Shaping a nanobody interface against a flavodoxin-like domain

Target, from a bilaterian flavodoxin-like domain-containing protein: MKSGSRNMIVFYGSQTGTAEEFAARLAKEATRYGMKAMVADPEECEMEDLPKLQEIENSLAVFCVATYGEGDPTDNAQEFFEWLNGGDADLSGLRYAVFGLGNKTYEHYNKVGIELDAKLEQLGAERVFELGIGDDDEK

Starting nanobody (VHH): EVQLQASGGGLVQAGGSLRLSCAASRSLSYFLIIGWYRQAPGKQRELVASIFGPSGINYPDSVKGRFAISRDNAENTVYLQMNSLKPEDTAVYYCNTLDARIEEFWGQGTQVTVSS

Modelled complex:
């Protein structure tokens, strides 16, 4: 991960593009507030390097993730979640926020966001914003 | 419905200080980003301070070291402490918020006038 002047990275887990669009809107709006934000596809990143973000002062990792199928991560986030859940990574010093996207009419809506939020805290990361849960059918 | 009320503006001599307040109609934990902007006559509105969550603070170079944003969760109020004021700081100051649904809300402005 380039350490340059970026202090906010918005990762998305998206199957139909909805979470990717939300991530893009968030990063764009955050830039208007002086944040140096970027959007990243976890499938295209070395997510095992996630702990290195804590070396950047005032850095923030934001995750916009949809729940797919029977409560599963989207395809582009599968390897990240496998790494995260299968290891004992130390995320102490990492600051994060999670936004879960789903449809309330589905049995497992927002399950991935809820589980991600809890797992990041379990691994030592600091939640800086309470889990955001969006309903695709609501405004 | 989110309502924001900015206050604390006024006339002050150069070198002086003012503290602006922005009272929110909801808990500050509802907002993802809170910001202060200003607009001088004939100029574009510009950011002067922002805070992401509890601690992600940003300032443009023009005010860095002179202005400080802070929040009081018990009072649902965000502050802008402005020190070492210059005539160039004369503007209407606005507070604004971005919530978790990426919806933006603006307060009414408060006039700050810095005399030489």
């Amino acid at each position: 991960m380039k350490s340059g002047s970026r202090n906010m990275i918005v990762f998305y887990g998206s199957q139909t593009g909805t979470a990717e669009e939300f991530a893009a809107r968030l990063a764009k709006e955050a830039t208007r507030y002086g944040m140096k934000a970027m959007v990243a596809d976890p499938e295209e990143c070395e997510m095992e390097d996630l702990p290195k973000l804590q070396e950047i002062e005032n850095s923030l990792a934001v995750f916009c993730v949809a729940t797919y199928g029977e409560g599963d991560p989207t395809d582009n986030a599968q390897e990240f979640f496998e790494w995260l859940n299968g290891g004992d990574a130390d995320l102490s010093g990492l600051r994060y926020a999670v936004f879960g996207l789903g449809n309330k009419t589905y049995e497992h809506y927002n399950k991935v966001g809820i589980e991600l939020d809890a797992k990041l805290e379990q691994l030592g990361a600091e939640r800086v914003f309470e889990l955001g849960i969006g309903d695709d059918d609501e405004k | 419905e989110v309502q924001l009320q900015a206050s604390g503006g006024g006339l002050v001599q150069a070198g002086g200080s003012l503290r602006l307040s922005c009272a929110a109609s909801r808990s500050l934990s509802y907002f993802l980003i809170i910001g202060w902007y200003r607009q001088a006559p004939g100029k574009q509105r510009e950011l002067v301070a922002s805070i992401f969550g509890p601690s992600g603070i940003n300032y443009p170079d023009s005010v860095k070291g002179r202005f400080a944003i802070s929040r009081d969760n018990a009072e649902n109020t965000v502050y802008l402490q402005m020190n070492s004021l210059k005539p160039e700081d004369t503007a209407v100051y606005y507070c604004n918020t971005l919530d978790a649904r990426i919806e933006e809300f603006w307060g009414q402005g408060t006039q700050v006038t810095v005399s030489s």

The site spans two target helices, bearing F22, R25, L26, E29, R32 and Y33, and neighboring strands and loops with the nonpolar M8, M35, L60, F99, V128 and F129. The binder meets it with all three CDR loops and part of its framework. Numbering runs sequentially along each chain, and every edit is in the binder. All structures and binding changes here are computational predictions, not observations.

Design 1 makes I33T, N58F and T97R in the starting sequence. Binder I33 rests on target A30 and Y33, binder N58 lies against target G34, and T97 grazes target Y33. Predicted affinity falls sharply, and no reliable pose emerges. Lost nonpolar contact or added bulk could be responsible.

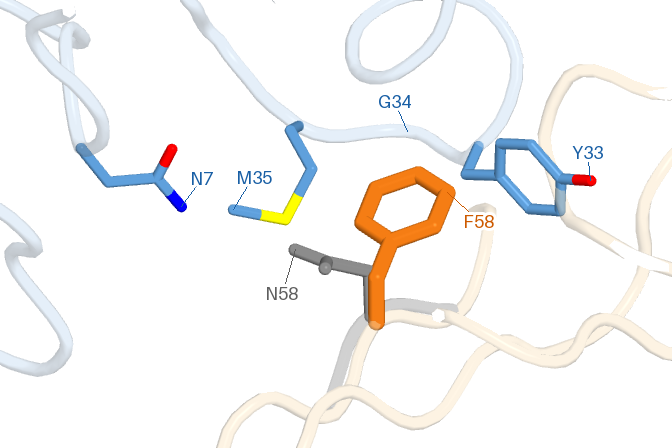
N58F, laid onto the earlier pose, with the old side chain gray, the new one orange and target N7, Y33, G34 and M35 blue. In every panel, a dashed line is a polar contact in that particular model; the discussion ignores those that don't recur across predictions.

Design 2 tries L32N and L98M. L32 contacts target L26, F99 and F129, while L98 contacts target E29 and Y33. The calculation strongly disfavors the pair and cannot place the binder with confidence. A polar amide plausibly suits that greasy patch poorly, though L98M may contribute.

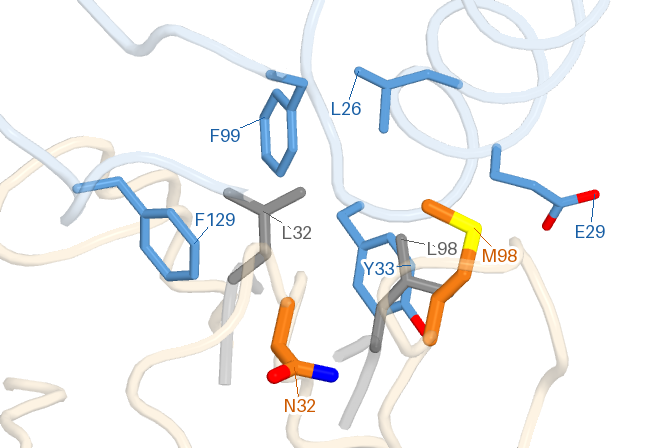
L32N and L98M with target L26, E29, Y33, F99 and F129.

Design 3 combines S50K, N58L and T97Y. S50 hydrogen-bonds to the backbone of target Y33, binder N58 touches target G34, and T97 brushes target Y33. The design is predicted to bind far worse. Its pose is uncertain, but lysine may be too long for the serine's place.

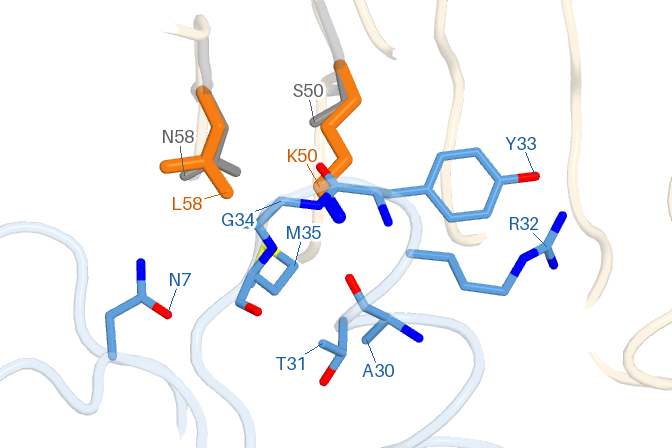
S50K and N58L, laid onto the earlier pose, near target R32, Y33, G34 and M35.

Design 4 makes L32I, R101A and I102L. L32 sits on target L26, F99 and F129, R101 skims target R25, and I102 lies along target F22, R25, L26 and E29. Predicted binding is about unchanged, so the start remains the running best. I32 gives up target L26, L102 gives up target E29, and A101 stays peripheral. The isomer swaps apparently preserve enough packing.

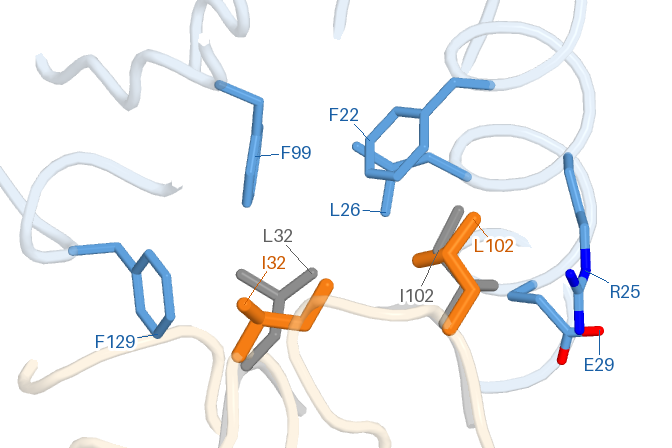
L32I and I102L with target F22, R25, L26, E29, F99 and F129.

Design 5 pairs L32V with G56Y. L32 touches target L26, F99 and F129, while G56 hardly reaches target R95. The predicted effect is positive, and this becomes the running best. V32 keeps both phenylalanine contacts. Y56 spreads over target M35, N58, S59, L60 and R95, hydrogen-bonding to target N7 and the backbone of target N58. Covering this mixed surface with a polar-tipped ring probably explains the gain, although the edit is not tested alone.

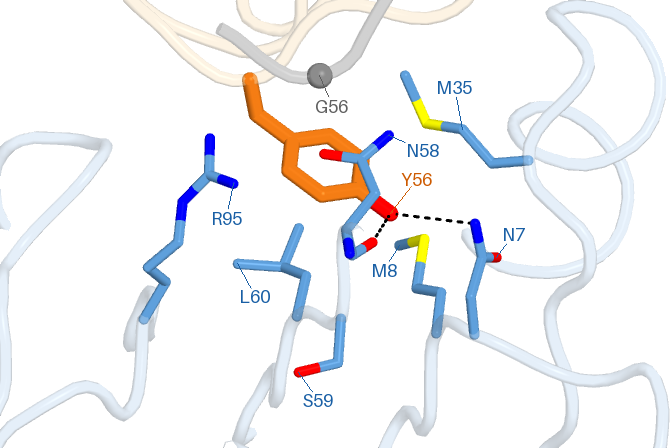
G56Y with target N7, M35, N58, S59, L60 and R95.

Design 6 makes F52I, A100S and I102L. F52 now contacts target M35, L60, A97, F99, V128 and F129, A100 grazes target F22, and I102 lies on target F22, R25, L26 and E29. Predicted affinity rises, and all three edits carry forward. Yet I52 retains only target M35, S100 makes glancing contacts, and L102 loses target E29. The contacts do not explain this gain.

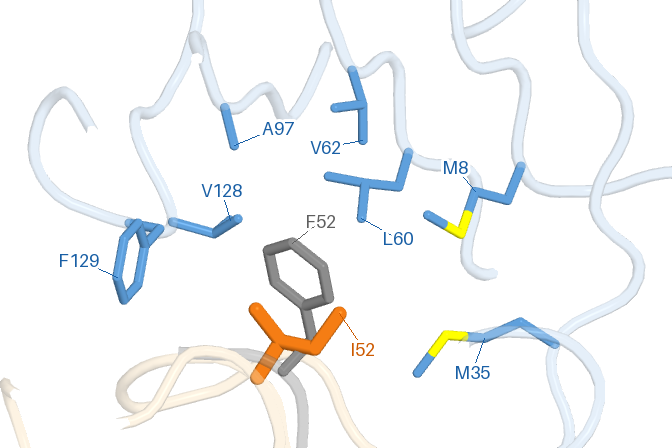
F52I with target M35, L60, A97, V128 and F129.

Design 7 brings I52F, P54R and R101S. I52 touches target M35, P54 brushes target V128, and R101 forms a salt bridge with target D136. The calculation favors this design, the new running best. F52 nestles among target M8, M35, L60, A97, F99 and V128. R54 forms a salt bridge with target E130 and hydrogen bonds to the backbone of target R127 and V128. Together these seem to outweigh the lost D136 bridge and the nearby positive charge of R127.

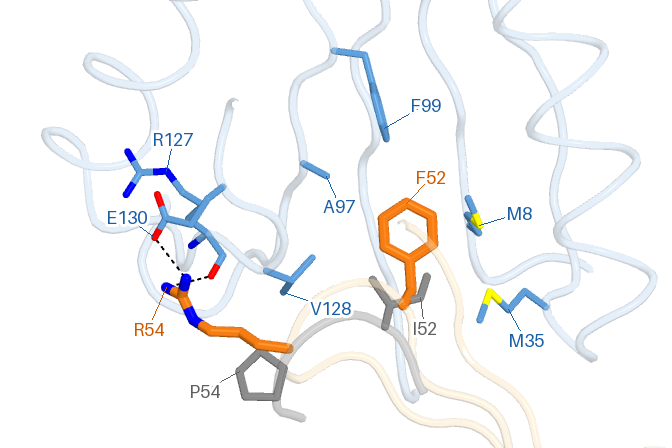
I52F and P54R with target M8, M35, F99, R127, V128 and E130.

Design 8 tries F52Y, Y56W and L102P. F52 occupies that nonpolar pocket, Y56 bonds to target N7 and N58, and L102 rests on target F22, R25 and L26. The set is predicted to impair binding severely, leaving no trustworthy pose. A buried hydroxyl, an oversized ring and a proline-constrained CDR3 are all possible causes.

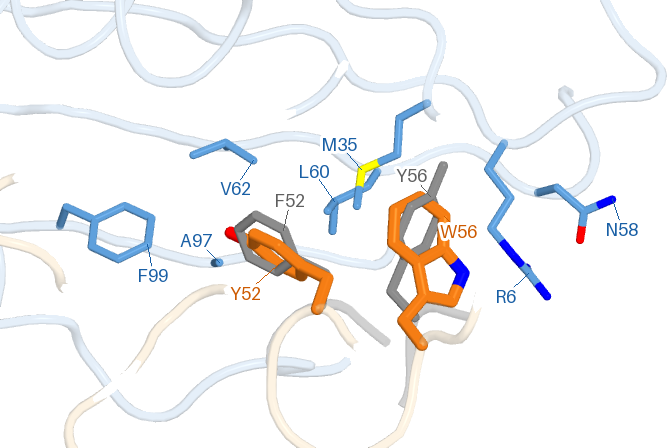
F52Y and Y56W with target M35, N58, L60, V62, A97 and F99.

Design 9 makes V32I, Y56F and I57K. V32 contacts target F99 and F129, Y56 bonds to target N7 and N58, and the I57 backbone also bonds to target N58. The predicted effect is neutral, and the edits are dropped. I32 reaches target L26, and K57 keeps the backbone bond. F56 retains most of the packing without the hydrogen bonds, while binder N58 picks up target N7, so the ring may matter more than its hydroxyl.

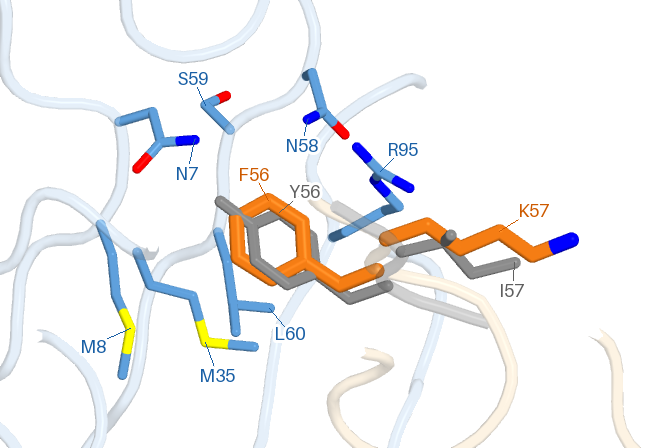
Y56F and I57K with target N7, M8, M35, N58, S59 and L60.

Design 10 combines R26K, S50N and N96I. Binder R26 skims target D136, while S50 and N96 both touch and hydrogen-bond to target Y33. Predicted affinity drops steeply. K26 has no lasting contact, N50 keeps the bond but loses the packing, and I96 does the reverse. A disturbed fit around target Y33 is the likely cause, even though binder E104 gains a bond to it.

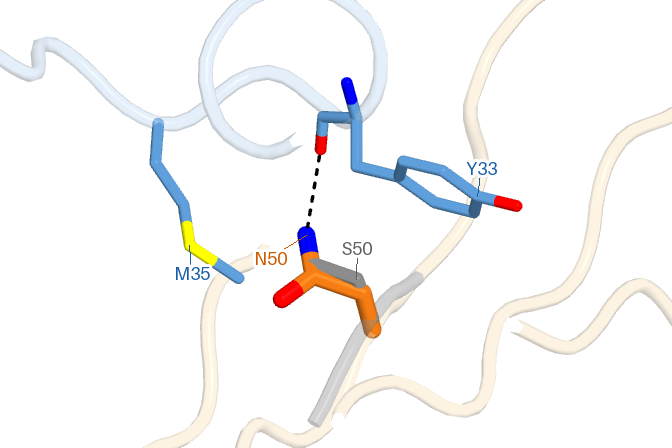
S50N with target Y33 and M35.

Design 11 makes V32I, Y56F and S100M. V32 meets target F99 and F129, Y56 covers the target loop around N58, and S100 grazes target F22. Predicted affinity holds about level, and design 7 remains the running best. I32 again adds target L26, F56 again loses its hydrogen bonds, and M100 reaches target F129 and G132. The extra packing may add little, or merely offset the lost bonds.

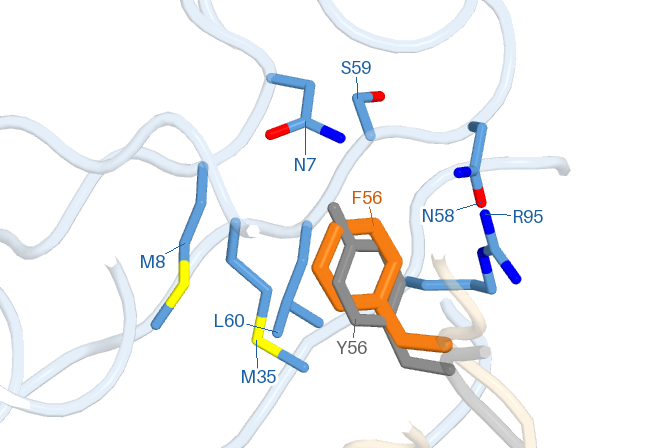
Y56F with target N7, M35, N58, S59, L60 and R95.

Design 12 tries G35I, F52R and S55I. Binder G35 lies just within reach of target Y33, F52 fills the nonpolar pocket, and S55 hydrogen-bonds to target E126. The predicted effect is strongly negative, with no dependable pose. Burying arginine's charge would probably be costly, and either isoleucine could add to the penalty.

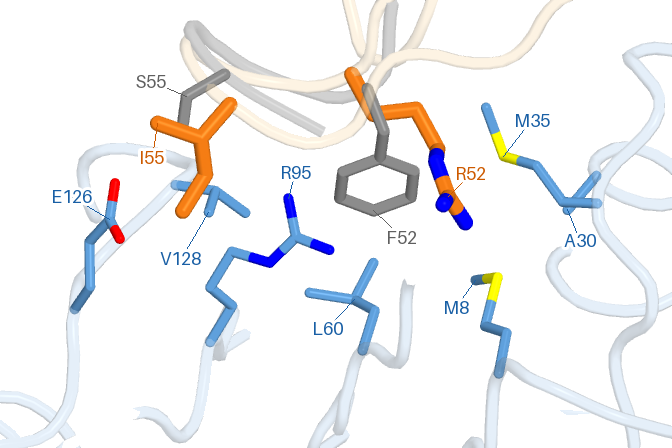
F52R and S55I, laid onto the earlier pose, near target M8, M35, L60, R95 and E126.

Design 13 makes G35R, S55N and S101R. G35 brushes target Y33, S55 bonds to target E126, and S101 skims target R25. This design is predicted to bind much worse. N55 keeps its partner and adds a backbone bond to target R95, while R101 stays marginal. R35 pairs with target E29 but approaches the positive target R32, and binder Y37 and S50 lose their bonds to the target backbone. Bulk at binder position 35 may pry that region apart.

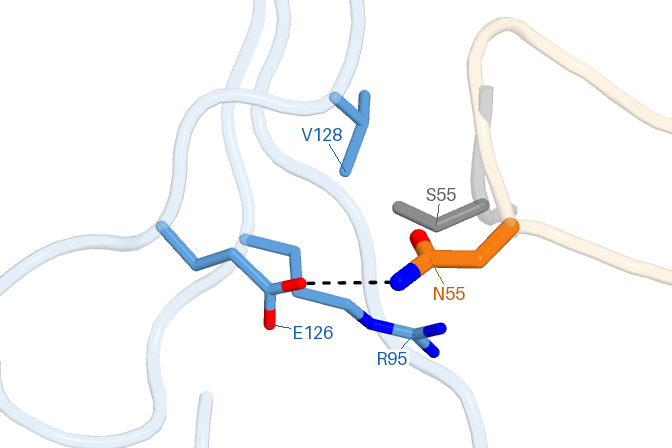
S55N with target R95, E126 and V128.

Design 14 pairs I33V with F52W. I33 contacts target A30, Y33 and M35, and F52 spans the pocket from target M8 to V128. The calculation disfavors the pair. V33 keeps only target Y33. W52 trades target L60, A97, F99 and V128 for L26, A30 and Y33, and binder R54 loses its salt bridge. The larger ring seems to seat differently and unsettle CDR2, while valine supplies less packing.

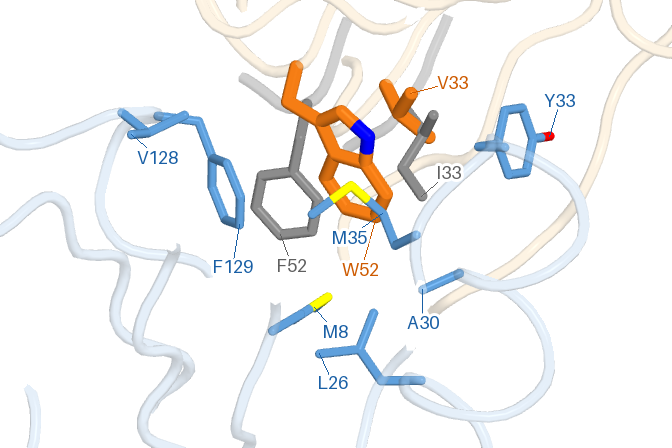
I33V and F52W with target M8, L26, A30, Y33, M35 and V128.

Design 15 brings F31W, L98F and S101T. F31 grazes target F129, L98 rests on target E29 and Y33, and S101 brushes target R25. Predicted affinity falls a long way. W31 remains marginal, T101 has no stable contact, and F98 adds target L26, while binder F52 loses target V128. Crowding is possible, but the contacts do not clearly explain so large a loss.

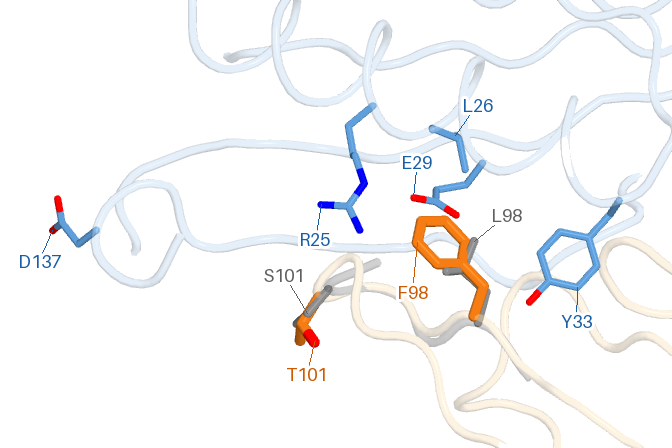
L98F and S101T with target R25, L26, E29 and Y33.

Design 16 makes S29P, V32S and L102M. Binder S29 skims target F129, V32 contacts target F99 and F129, and L102 lies on target F22, R25 and L26. The edits are predicted to impair binding greatly. M102 preserves its neighbors, but S32 loses target F99 and P29 loses touch with the target. As in design 2, a polar residue at binder position 32 is a suspect, though proline may also distort CDR1.

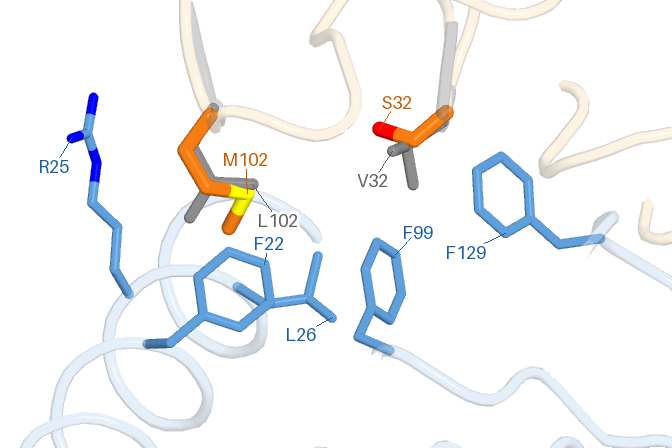
V32S and L102M with target F22, R25, L26, F99 and F129.

Design 17 combines F52W, G53M and Y56L. F52 sits in the pocket, G53 lightly touches target V128 and F129, and Y56 bonds to target N7 and N58. The calculation heavily disfavors the combination. W52 again shifts toward target L26 and A30, M53 takes over target A97, F99 and V128, and L56 covers less surface and makes no hydrogen bonds. Binder I33 and Y37 also lose contacts, suggesting an overfilled pocket.

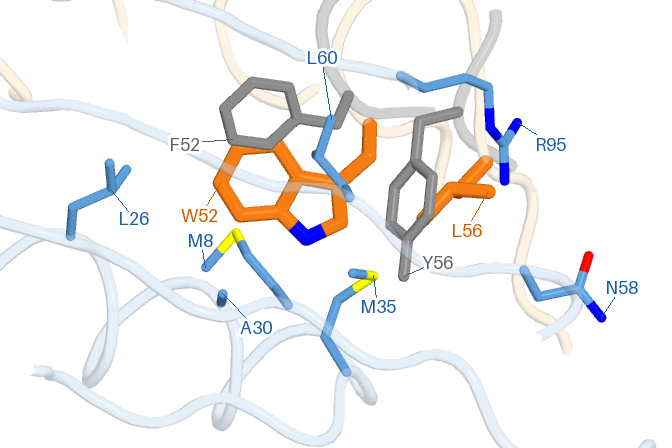
F52W and Y56L with target M8, L26, A30, M35, N58 and L60.

Design 18 makes S55N, I57L and N96S. S55 hydrogen-bonds to target E126, the I57 backbone to target N58, and N96 to target Y33. It is predicted to bind better and becomes the running best. All three bonds survive, and N55 adds a backbone bond to target R95. Binder E104 now bonds to target Y33, and S100 settles against target F129. These additions plausibly help, although no single edit can be credited.

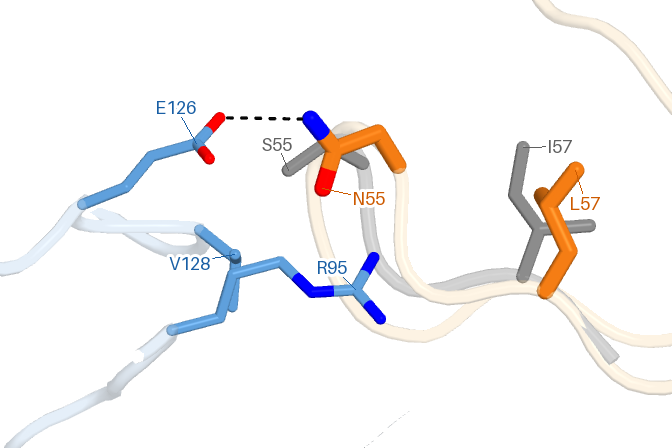
S55N and I57L with target R95, E126 and V128.

Design 18 is the overall best and is predicted to bind far better than the start. It carries L32V, P54R, S55N, G56Y, I57L, N96S, A100S, R101S and I102L.

Final sequence: EVQLQASGGGLVQAGGSLRLSCAASRSLSYFVIIGWYRQAPGKQRELVASIFGRNYLNYPDSVKGRFAISRDNAENTVYLQMNSLKPEDTAVYYCSTLDSSLEEFWGQGTQVTVSS

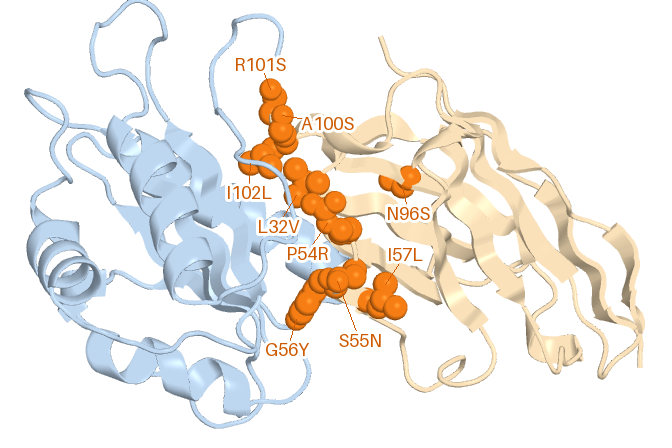
The whole final complex, with the target pale blue, the binder pale orange and side chains that differ from the start as orange spheres.

Against this target, the predictions favor a nonpolar core of well-matched size. That means valine, leucine or isoleucine at binder position 32 against target F99 and F129, isoleucine at 33, leucine at 98, and leucine or isoleucine at 102 along target F22, R25 and L26. Phenylalanine at 52 fills the pocket around target M35, although isoleucine is tolerated. Position 56 suits a tyrosine or phenylalanine ring laid across target N58, S59 and L60.

Around that core, they favor small hydrogen-bonding side chains at binder positions 50 and 96 beside target Y33, with binder G35 and Y37 left in place. At the edge, arginine at 54 pairs with target E130, and serine or asparagine at 55 bonds to target E126. Since edits come in groups, the cautions are inferences: avoid polar residues at binder position 32, charge or anything larger than phenylalanine at 52, added bulk at 35, 50, 53 and 98, and proline at 29 or 102.